Side-chain swaps in a minibinder against an Actinophytocola anti-anti-sigma factor

The starting design is a 90-residue helical minibinder, and its target is an anti-anti-sigma factor from Actinophytocola, possibly just one domain of it.

Target sequence: MSRNTRRAVVRRESAHQHFSVLQIHERDDLEKIHPIGEIDLYTAPMLRDAIADTERRQVPNVLVDMSEVPFLALVGVQVLREANERSTDEHRRLALVAPTHPVRRVLTLTEVTDELEIYVTLPNAMSALTRV

Starting binder: MSKKEEILEKTKEFALEQLESYTGFEDEIEKIKKLIRKSKNQRELREAIRKLYRVANLDEDDDSLLLIIQGIYLFMAELTEGNPEVLKED

A model of the two together, with the target as the first chain:
């Protein structure tokens, strides 16, 4: 058993877009994806790529931490919806932390709140994902 | 004219048309409209749209500006024909 608290932080960046995505190995069975900045038409592909990387590695639990996302465009919602559908099909879990009102407005407007596992706080999401 | 430049000009026209119907925060919206008109590239246009996000967040009781912003991105997405890489910096 590894005693490492965290293995690696993988970072995807676009300085021009004021956007980055951190991928943090929280546990052997859980990875956190932490986008920082607006998710819009210019930046949604970086989120898609980070999620796709977790899928290639068959990570059982993926948590998308939206706490530093001040805006979510519909293309970003579609990235999350499609990722959730793939996770369900492959018996993996995808969950979101969406503490900010602007992100929650968009998620509610698009009615994906019935499809996605969404938490307001990171501790609650982490606790929920330990219940296999 | 490049595809990126075509998308820029069409998006600016569309955004300004959509913003004509919005009422509220008039001083801020007029400033942002000027920034949209002055935008010369995708980066500058995105910065102007980001300022609209801030105004939409202040208008908690009315989703109309939020929907306009989402409409601008849908319009742009249509113009990219499913390939947003045409918007990437050289």
């Amino acid at each position: 058993m590894s005693r490492n608290t965290r293995r690696a932080v993988v970072r995807r960046e676009s300085a021009h877009q004021h956007f980055s995505v951190l991928q943090i190995h929280e546990r052997d069975d859980l990875e956190k994806i932490h986008p920082i900045g607006e998710i819009d038409l210019y930046t949604a592909p970086m989120l898609r790529d980070a999620i796709a990387d977790t899928e290639r590695r068959q990570v059982p639990n993926v948590l998308v931490d939206m706490s530093e996302v001040p805006f979510l465009a519909l293309v970003g919602v579609q990235v999350l919806r499609e990722a959730n559908e793939r996770s369900t099909d492959e018996h993996r879990r995808l969950a979101l932390v969406a503490p900010t009102h602007p992100v929650r407005r968009v998620l509610t407007l698009t009615e994906v709140t019935d499809e996605l596992e969404i938490y307001v706080t990171l501790p609650n999401a982490m606790s929920a994902l330990t219940r296999v | 004219m490049s595809k990126k430049e075509e998308i820029l000009e069409k998006t600016k026209e569309f955004a300004l048309e959509q913003l004509e119907s919005y009422t509220g925060f008039e001083d801020e919206i007029e400033k942002i409209k000027k920034l949209i008109r002055k935008s010369k590239n995708q980066r500058e246009l995105r910065e102007a749209i980001r300022k609209l996000y801030r105004v939409a967040n202040l208008d908690e009781d009315d989703d109309s500006l939020l929907l306009i912003i989402q409409g601008i991105y849908l319009f742009m997405a249509e113009l990219t024909e499913g390939n947003p890489e045409v918007l990437k910096e050289d």

Nothing here has been made or assayed; all structures and binding effects are predictions.

The binder sits mainly on helices 3 and 4. Helix 3 runs from target His16 and His18, past the acidic Glu38 and Asp40, toward Pro102. Helix 4 covers the target's nonpolar Leu41, Phe71, Ala73 and Leu74 and forms a salt bridge with its Arg105. Each mutant carries swaps in the binder and is compared with the baseline, the best design so far.

Mutant 1. Alanine 56 goes to tyrosine and glutamate 60 to proline. Ala56 hydrogen-bonds through its backbone to target Arg105, which Glu60 only grazes. The mutant scores above the starting design and becomes the baseline. Tyr56 lies against target Phe71 and Pro102, and Pro60 against target His101 and Pro102. The rings probably cover more of this surface, and proline may stiffen the loop.

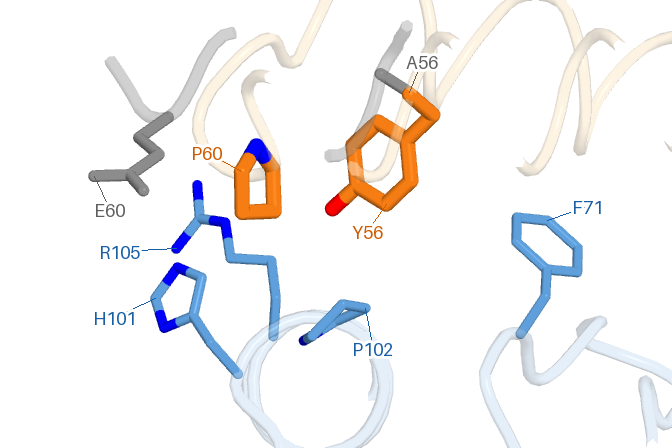
Alanine 56 to tyrosine and glutamate 60 to proline near target Phe71, His101, Pro102 and Arg105, with old side chains gray, new ones orange and target residues blue. In every panel, a dashed line is a polar contact in that particular model; only those that persist from model to model count as bonds in the text.

Mutant 2. The swaps are glutamine 18 to lysine, arginine 46 to tyrosine and tyrosine 53 to isoleucine. Gln18 has no lasting contact. Arg46 forms salt bridges with target Glu38 and Asp40 and meets the target's Gln17 backbone and Tyr42, while Tyr53 touches target Glu38, Asp40 and Phe71. This scores above the baseline, and all three swaps are kept. Tyr46 rests on target His16, His18, Asp40 and Tyr42, hydrogen-bonding to His18 and Asp40. Ile53 retains target Glu38 and Phe71, and Lys18 stays clear. A ring with a hydroxyl may suit this polar, aromatic patch better than a flexible charge.

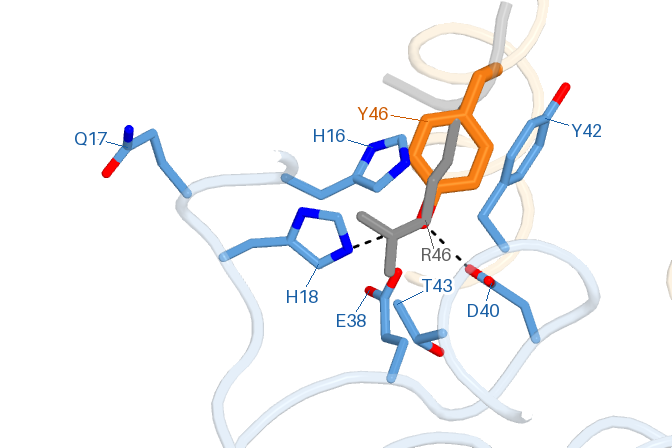
Arginine 46 to tyrosine among target His16, His18, Asp40 and Tyr42.

Mutant 3. Proline 60, against target His101, and leucine 87, against target Tyr42, both become lysine. The result is far below the baseline, with no reliable binding arrangement predicted. Trading nonpolar contacts for flexible positive charges is a plausible cause.

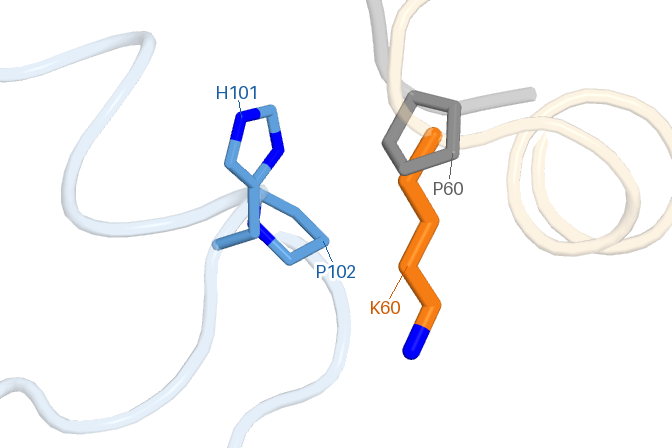
Proline 60 to lysine beside target His101 and Pro102.

Mutant 4. Tyrosine 46 goes to isoleucine, asparagine 57 to phenylalanine and leucine 87 to methionine. Tyr46 hydrogen-bonds to target His18 and Asp40, Asn57 bonds to the backbone of target Pro70, and Leu87 touches target Tyr42. The mutant scores far below the baseline and cannot be placed with confidence. Neither isoleucine nor phenylalanine can make those side-chain hydrogen bonds, which may be why.

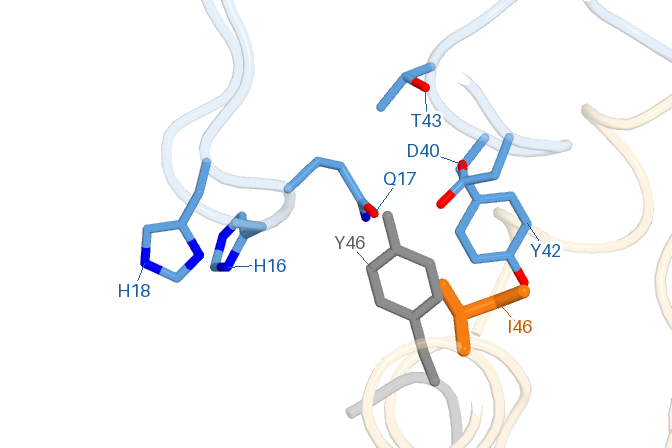
Tyrosine 46 to isoleucine near target His18, Asp40 and Tyr42.

Mutant 5. Here isoleucine 53 goes to tyrosine, leucine 66 to lysine and glutamine 70 to arginine. Ile53 touches target Glu38 and Phe71, and Leu66 brushes target Phe71, Arg105 and Leu109. Gln70 hydrogen-bonds to the backbone of target Leu72 and Leu74. The score lands far below the baseline, and the docking is uncertain. Earlier designs accommodate Tyr53, so suspicion falls on the positive charges, brought to a mostly nonpolar patch beside target Arg105.

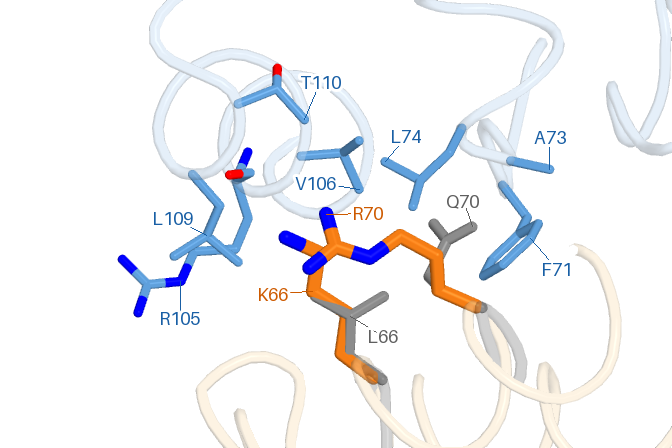
Glutamine 70 to arginine and leucine 66 to lysine near target Phe71, Leu74 and Arg105, with the mutant overlaid on the earlier pose.

Mutant 6. Aspartate 61 and aspartate 63 each go to asparagine, and leucine 87 to lysine. The old residues respectively hydrogen-bond to target His101, pair with target Arg105 and touch target Tyr42. Far below the baseline, this mutant has no dependable modelled fit. Asparagine cannot form the salt bridge, though Lys87, shared with mutant 3, could equally be responsible.

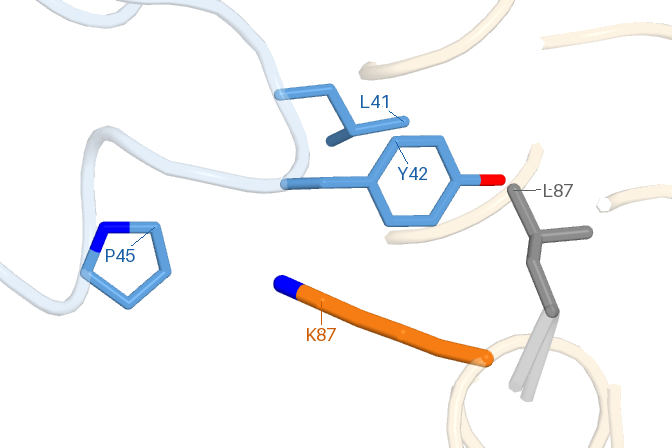
Leucine 87 to lysine beside target Leu41, Tyr42 and Pro45.

Mutant 7. Proline 60 becomes tyrosine, and glutamine 70 becomes methionine. Pro60 rests on target His101, and Gln70 bonds to the target backbone at Leu72 and Leu74. The pair scores far below the baseline. Tyr60 still meets target His101, but binder Asp61 loses its hydrogen bond there. Met70 touches target Phe71, Leu74 and Val106 without the backbone bonds, suggesting that nonpolar contact is a poor substitute for them.

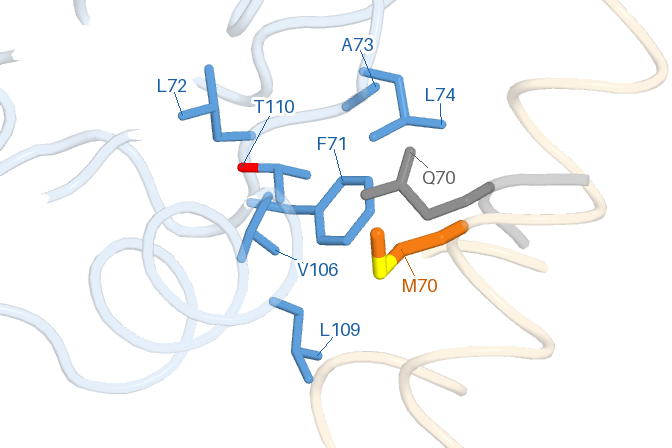
Glutamine 70 to methionine among target Phe71, Leu72, Leu74 and Val106.

Mutant 8. The swaps are arginine 50 to tyrosine, isoleucine 53 to methionine and proline 84 to alanine. Arg50 touches target His18 and pairs with target Glu38, Ile53 meets target Glu38 and Phe71, and Pro84 meets target Leu41. The mutant scores far below the baseline, leaving its position on the target in doubt. Removing the charge partner of Glu38 is one likely cost.

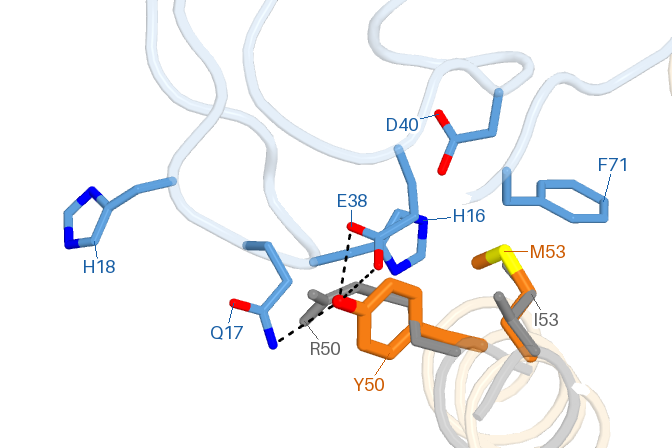
Arginine 50 to tyrosine and isoleucine 53 to methionine near target His18, Glu38 and Phe71.

Mutant 9. Leucine 66 goes to phenylalanine, glutamine 70 to aspartate and methionine 76 to serine. Leu66 skims target Phe71, Arg105 and Leu109, Gln70 holds the target backbone, and Met76 lies on target Leu41 and Tyr42. This one scores below the baseline. Phe66 spreads over target Phe71, Ala73, Leu74, Val106 and Leu109, and Ser76 hydrogen-bonds to target Tyr42. Asp70 keeps the bond to target Leu74 but loses Leu72, and binder Tyr46 leaves target Asp40. The added packing apparently fails to repay the losses.

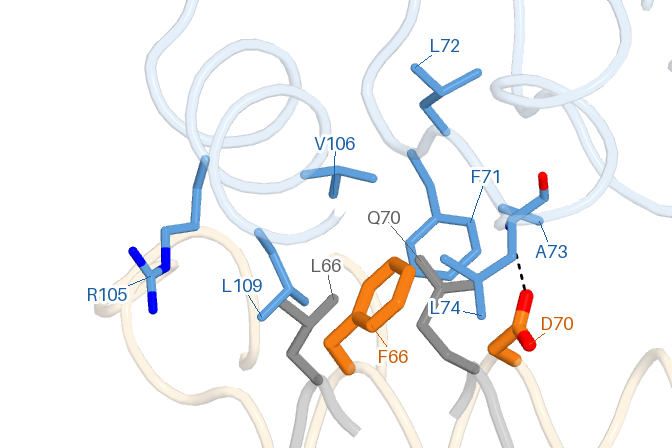
Glutamine 70 to aspartate and leucine 66 to phenylalanine near target Phe71, Leu72, Leu74 and Leu109.

Mutant 10. Tyrosine 46 goes to asparagine, leucine 74 to aspartate and leucine 87 to phenylalanine. Tyr46 bonds to target His18 and Asp40, Leu74 meets the target's own Leu74, and Leu87 touches target Tyr42. The score is far below the baseline. Asn46 bonds to target Gln17 instead, Asp74 hardly reaches the target leucine, and Phe87 covers target Leu41 and Tyr42. Asparagine is probably too short to span the tyrosine's partners, and aspartate is a poor match for leucine.

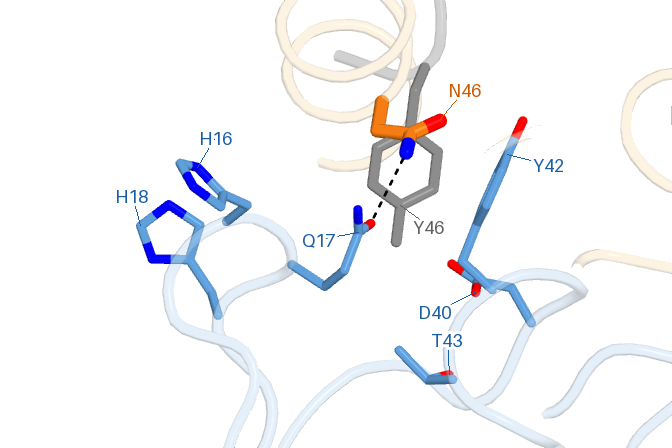
Tyrosine 46 to asparagine near target Gln17, His18, Asp40 and Tyr42.

Mutant 11. Proline 60, on target His101, goes to glutamine, and methionine 76, on target Leu41 and Tyr42, goes to tyrosine. Together they score far below the baseline. Gln60 touches target Pro102 and bonds through its backbone to target His101, while Tyr76 keeps only target Leu41. As in mutant 7, binder Asp61 loses its hydrogen bond, hinting that proline helps position its neighbor.

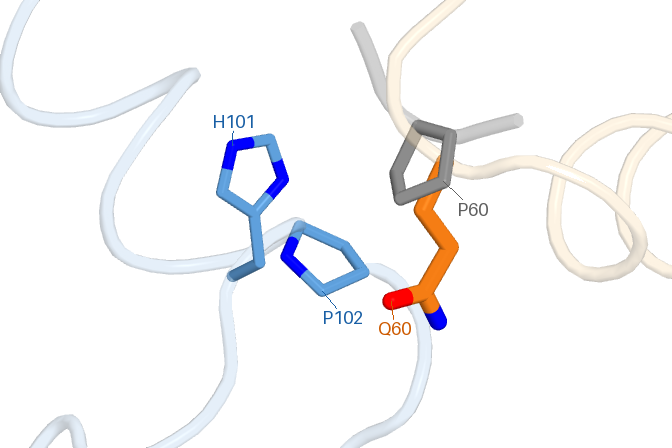
Proline 60 to glutamine beside target His101 and Pro102.

Mutant 12. The swaps are glutamine 42 to leucine, alanine 77 to glycine and glutamate 81 to alanine. Gln42 hydrogen-bonds to target Tyr42, Ala77 grazes target Leu41, and Glu81 has no regular partner. The mutant scores above the baseline and replaces it. Leu42 and Gly77 make only glancing contact, and Ala81 none. Binder Leu87 takes over target Leu41 from binder Pro84, but the contacts offer no clear explanation for the gain.

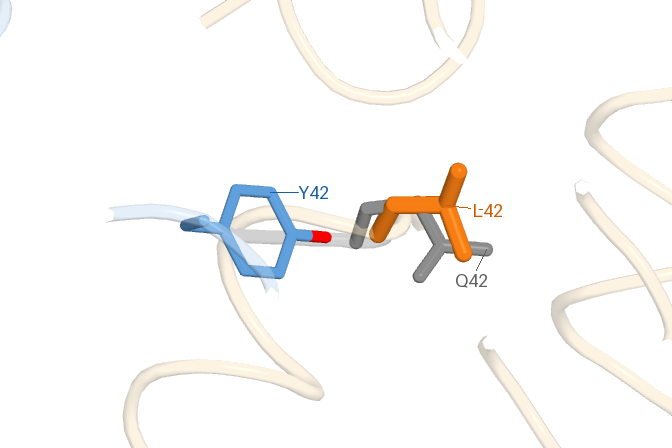
Glutamine 42 to leucine beside target Tyr42.

Mutant 13. Leucine 42 becomes methionine, leucine 66 valine and tyrosine 73 asparagine. Leu42 brushes target Tyr42, and Leu66 and Tyr73 both lie on target Phe71, with Tyr73 also hydrogen-bonding to target Asp40. This scores far below the baseline. Met42 remains marginal, Val66 only skims target Phe71 and Leu109, and Asn73 touches just target Ala73. The shorter side chains probably leave Phe71 poorly covered, and the bond to Asp40 is gone.

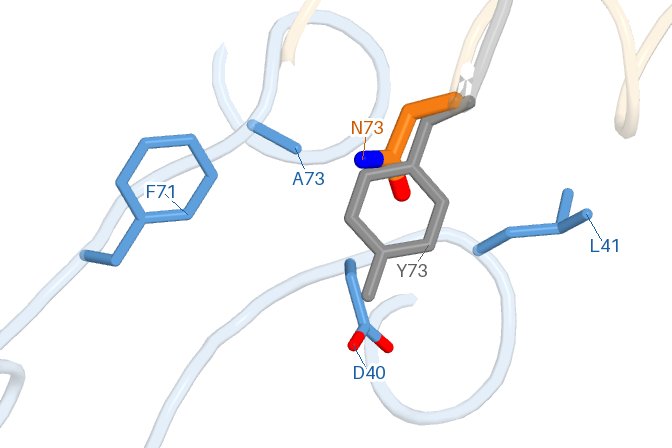
Tyrosine 73 to asparagine near target Asp40, Leu41, Phe71 and Ala73.

Mutant 14. Arginine 43 goes to serine, isoleucine 69 to phenylalanine and tyrosine 73 to methionine. Arg43 bonds to target His16, Ile69 rests on target Phe71, and Tyr73 spans target Asp40 and Phe71. The mutant falls far below the baseline, with no trustworthy model of the complex. Methionine lacks a hydroxyl for Asp40, and the new ring may crowd Phe71.

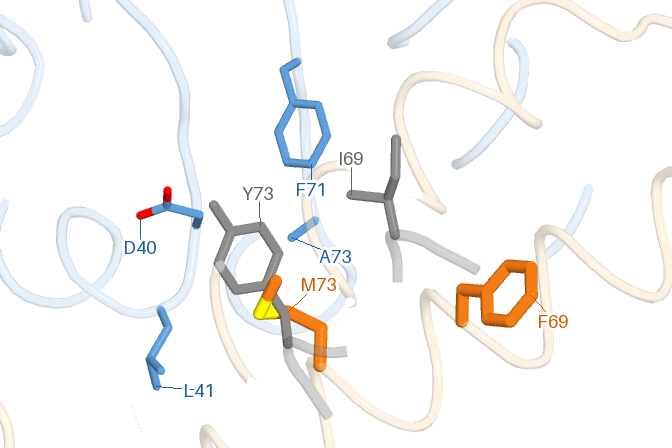
Tyrosine 73 to methionine and isoleucine 69 to phenylalanine near target Asp40 and Phe71.

Mutant 15. Lysine 38 goes to glutamate and asparagine 41 to lysine. Neither old residue has a lasting contact with the target. The score is far below the baseline. The new residues also stay clear, yet the binder shifts: its Tyr46 leaves target Asp40, and its Arg50 and Arg54 pair with target Asp40 and Glu38 respectively. Local contacts do not explain the move.

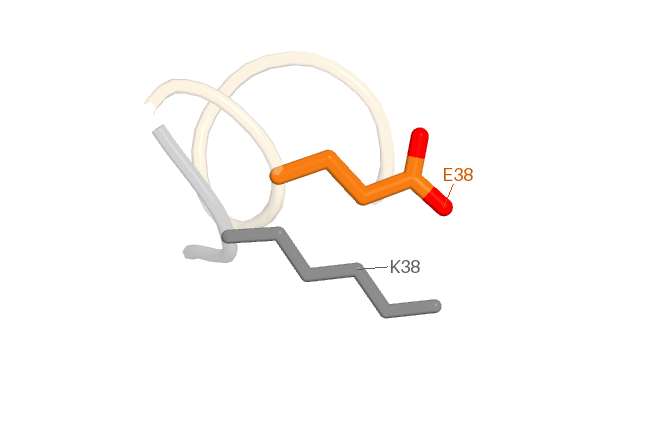
Lysine 38 to glutamate, with the old binder overlaid on the new pose and no target residue close enough to draw.

Mutant 16. The swaps are phenylalanine 25 to asparagine, leucine 35 to glutamate and phenylalanine 75 to lysine. None of the old residues regularly touches the target. The mutant scores above the baseline, and all three swaps carry forward. The new residues make no contact either, although the backbone of binder Pro60 gains a hydrogen bond to target His101. Any benefit is presumably indirect.

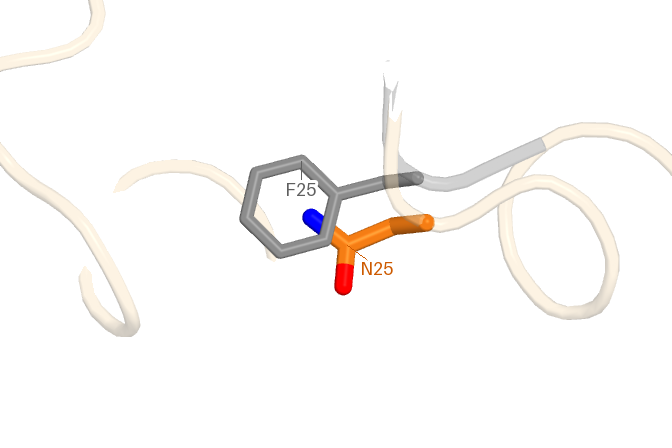
Phenylalanine 25 to asparagine, with no target residue close enough to draw.

Mutant 17. Leucine 42 goes to phenylalanine, and tyrosine 56 and leucine 87 each go to valine. Leu42 grazes target Tyr42, Tyr56 covers target Pro102, and Leu87 lies on target Leu41 and Tyr42. These score far below the baseline. Phe42 stays marginal, Val56 loses contact, Val87 keeps only target Tyr42, and binder Tyr73 drops its bond to target Asp40. Valine seems too short at both positions.

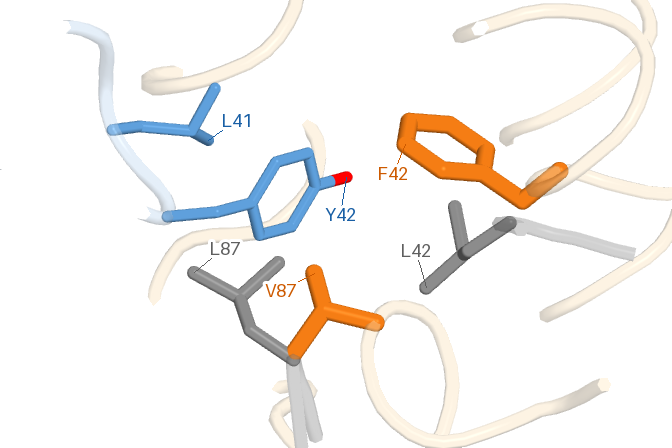
Leucine 87 to valine and leucine 42 to phenylalanine beside target Leu41 and Tyr42.

Mutant 18. Tyrosine 56 goes to proline, asparagine 57 to isoleucine and aspartate 63 to serine. The old residues respectively cover target Pro102, bond to the backbone of target Pro70 and pair with target Arg105. The mutant scores far below the baseline. Pro56 and Ile57 lose contact, Ser63 offers Arg105 only a neutral hydrogen bond, and binder Tyr46 and Arg50 leave target His18. Proline may also distort helix 3.

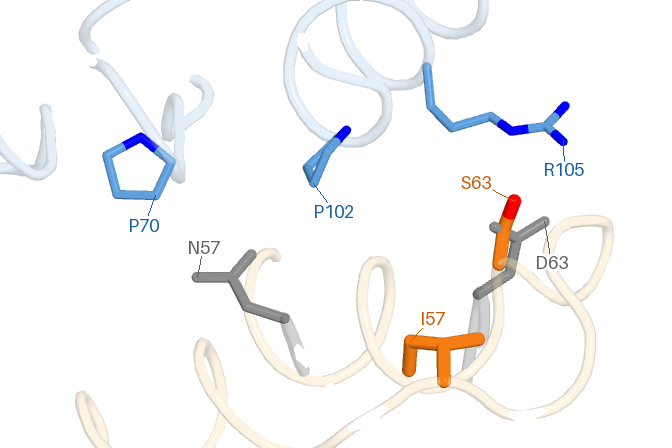
Aspartate 63 to serine and asparagine 57 to isoleucine near target Pro70, Pro102 and Arg105.

The best design is mutant 16, which includes the swaps of mutants 1, 2 and 12. It scores far above the starting design, and its interface is predicted with confidence.

Final binder: MSKKEEILEKTKEFALEKLESYTGNEDEIEKIKKEIRKSKNLRELYEAIRKLIRVYNLDPDDDSLLLIIQGIYLKMGELTAGNPEVLKED

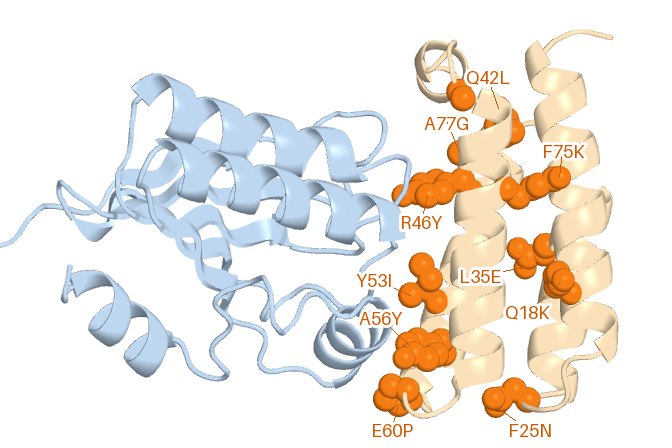
The final complex, with the target pale blue, the binder pale orange and side chains that differ from the start as orange spheres.

Because swaps always come in groups, the preference at any one position is an inference. The predictions favor a nonpolar center: binder Ile53, Leu66, Ile69 and Tyr73 around target Phe71, leucine at 74 against target Leu74, and binder Met76 and Leu87 at target Leu41 and Tyr42. At target His101 and Pro102, they favor rings, with tyrosine at 56 and proline at 60.

They also favor polar partners of the right reach: tyrosines at 46 and 73 for target Asp40, arginine at 50 for target Glu38, and aspartates at 61 and 63 for target His101 and Arg105. Amides at 57 and 70 suit the target backbone from Pro70 to Leu74. The predictions argue against putting charges on the nonpolar contacts, shortening the side chains that cover them, or trading these hydrogen bonds for nonpolar bulk.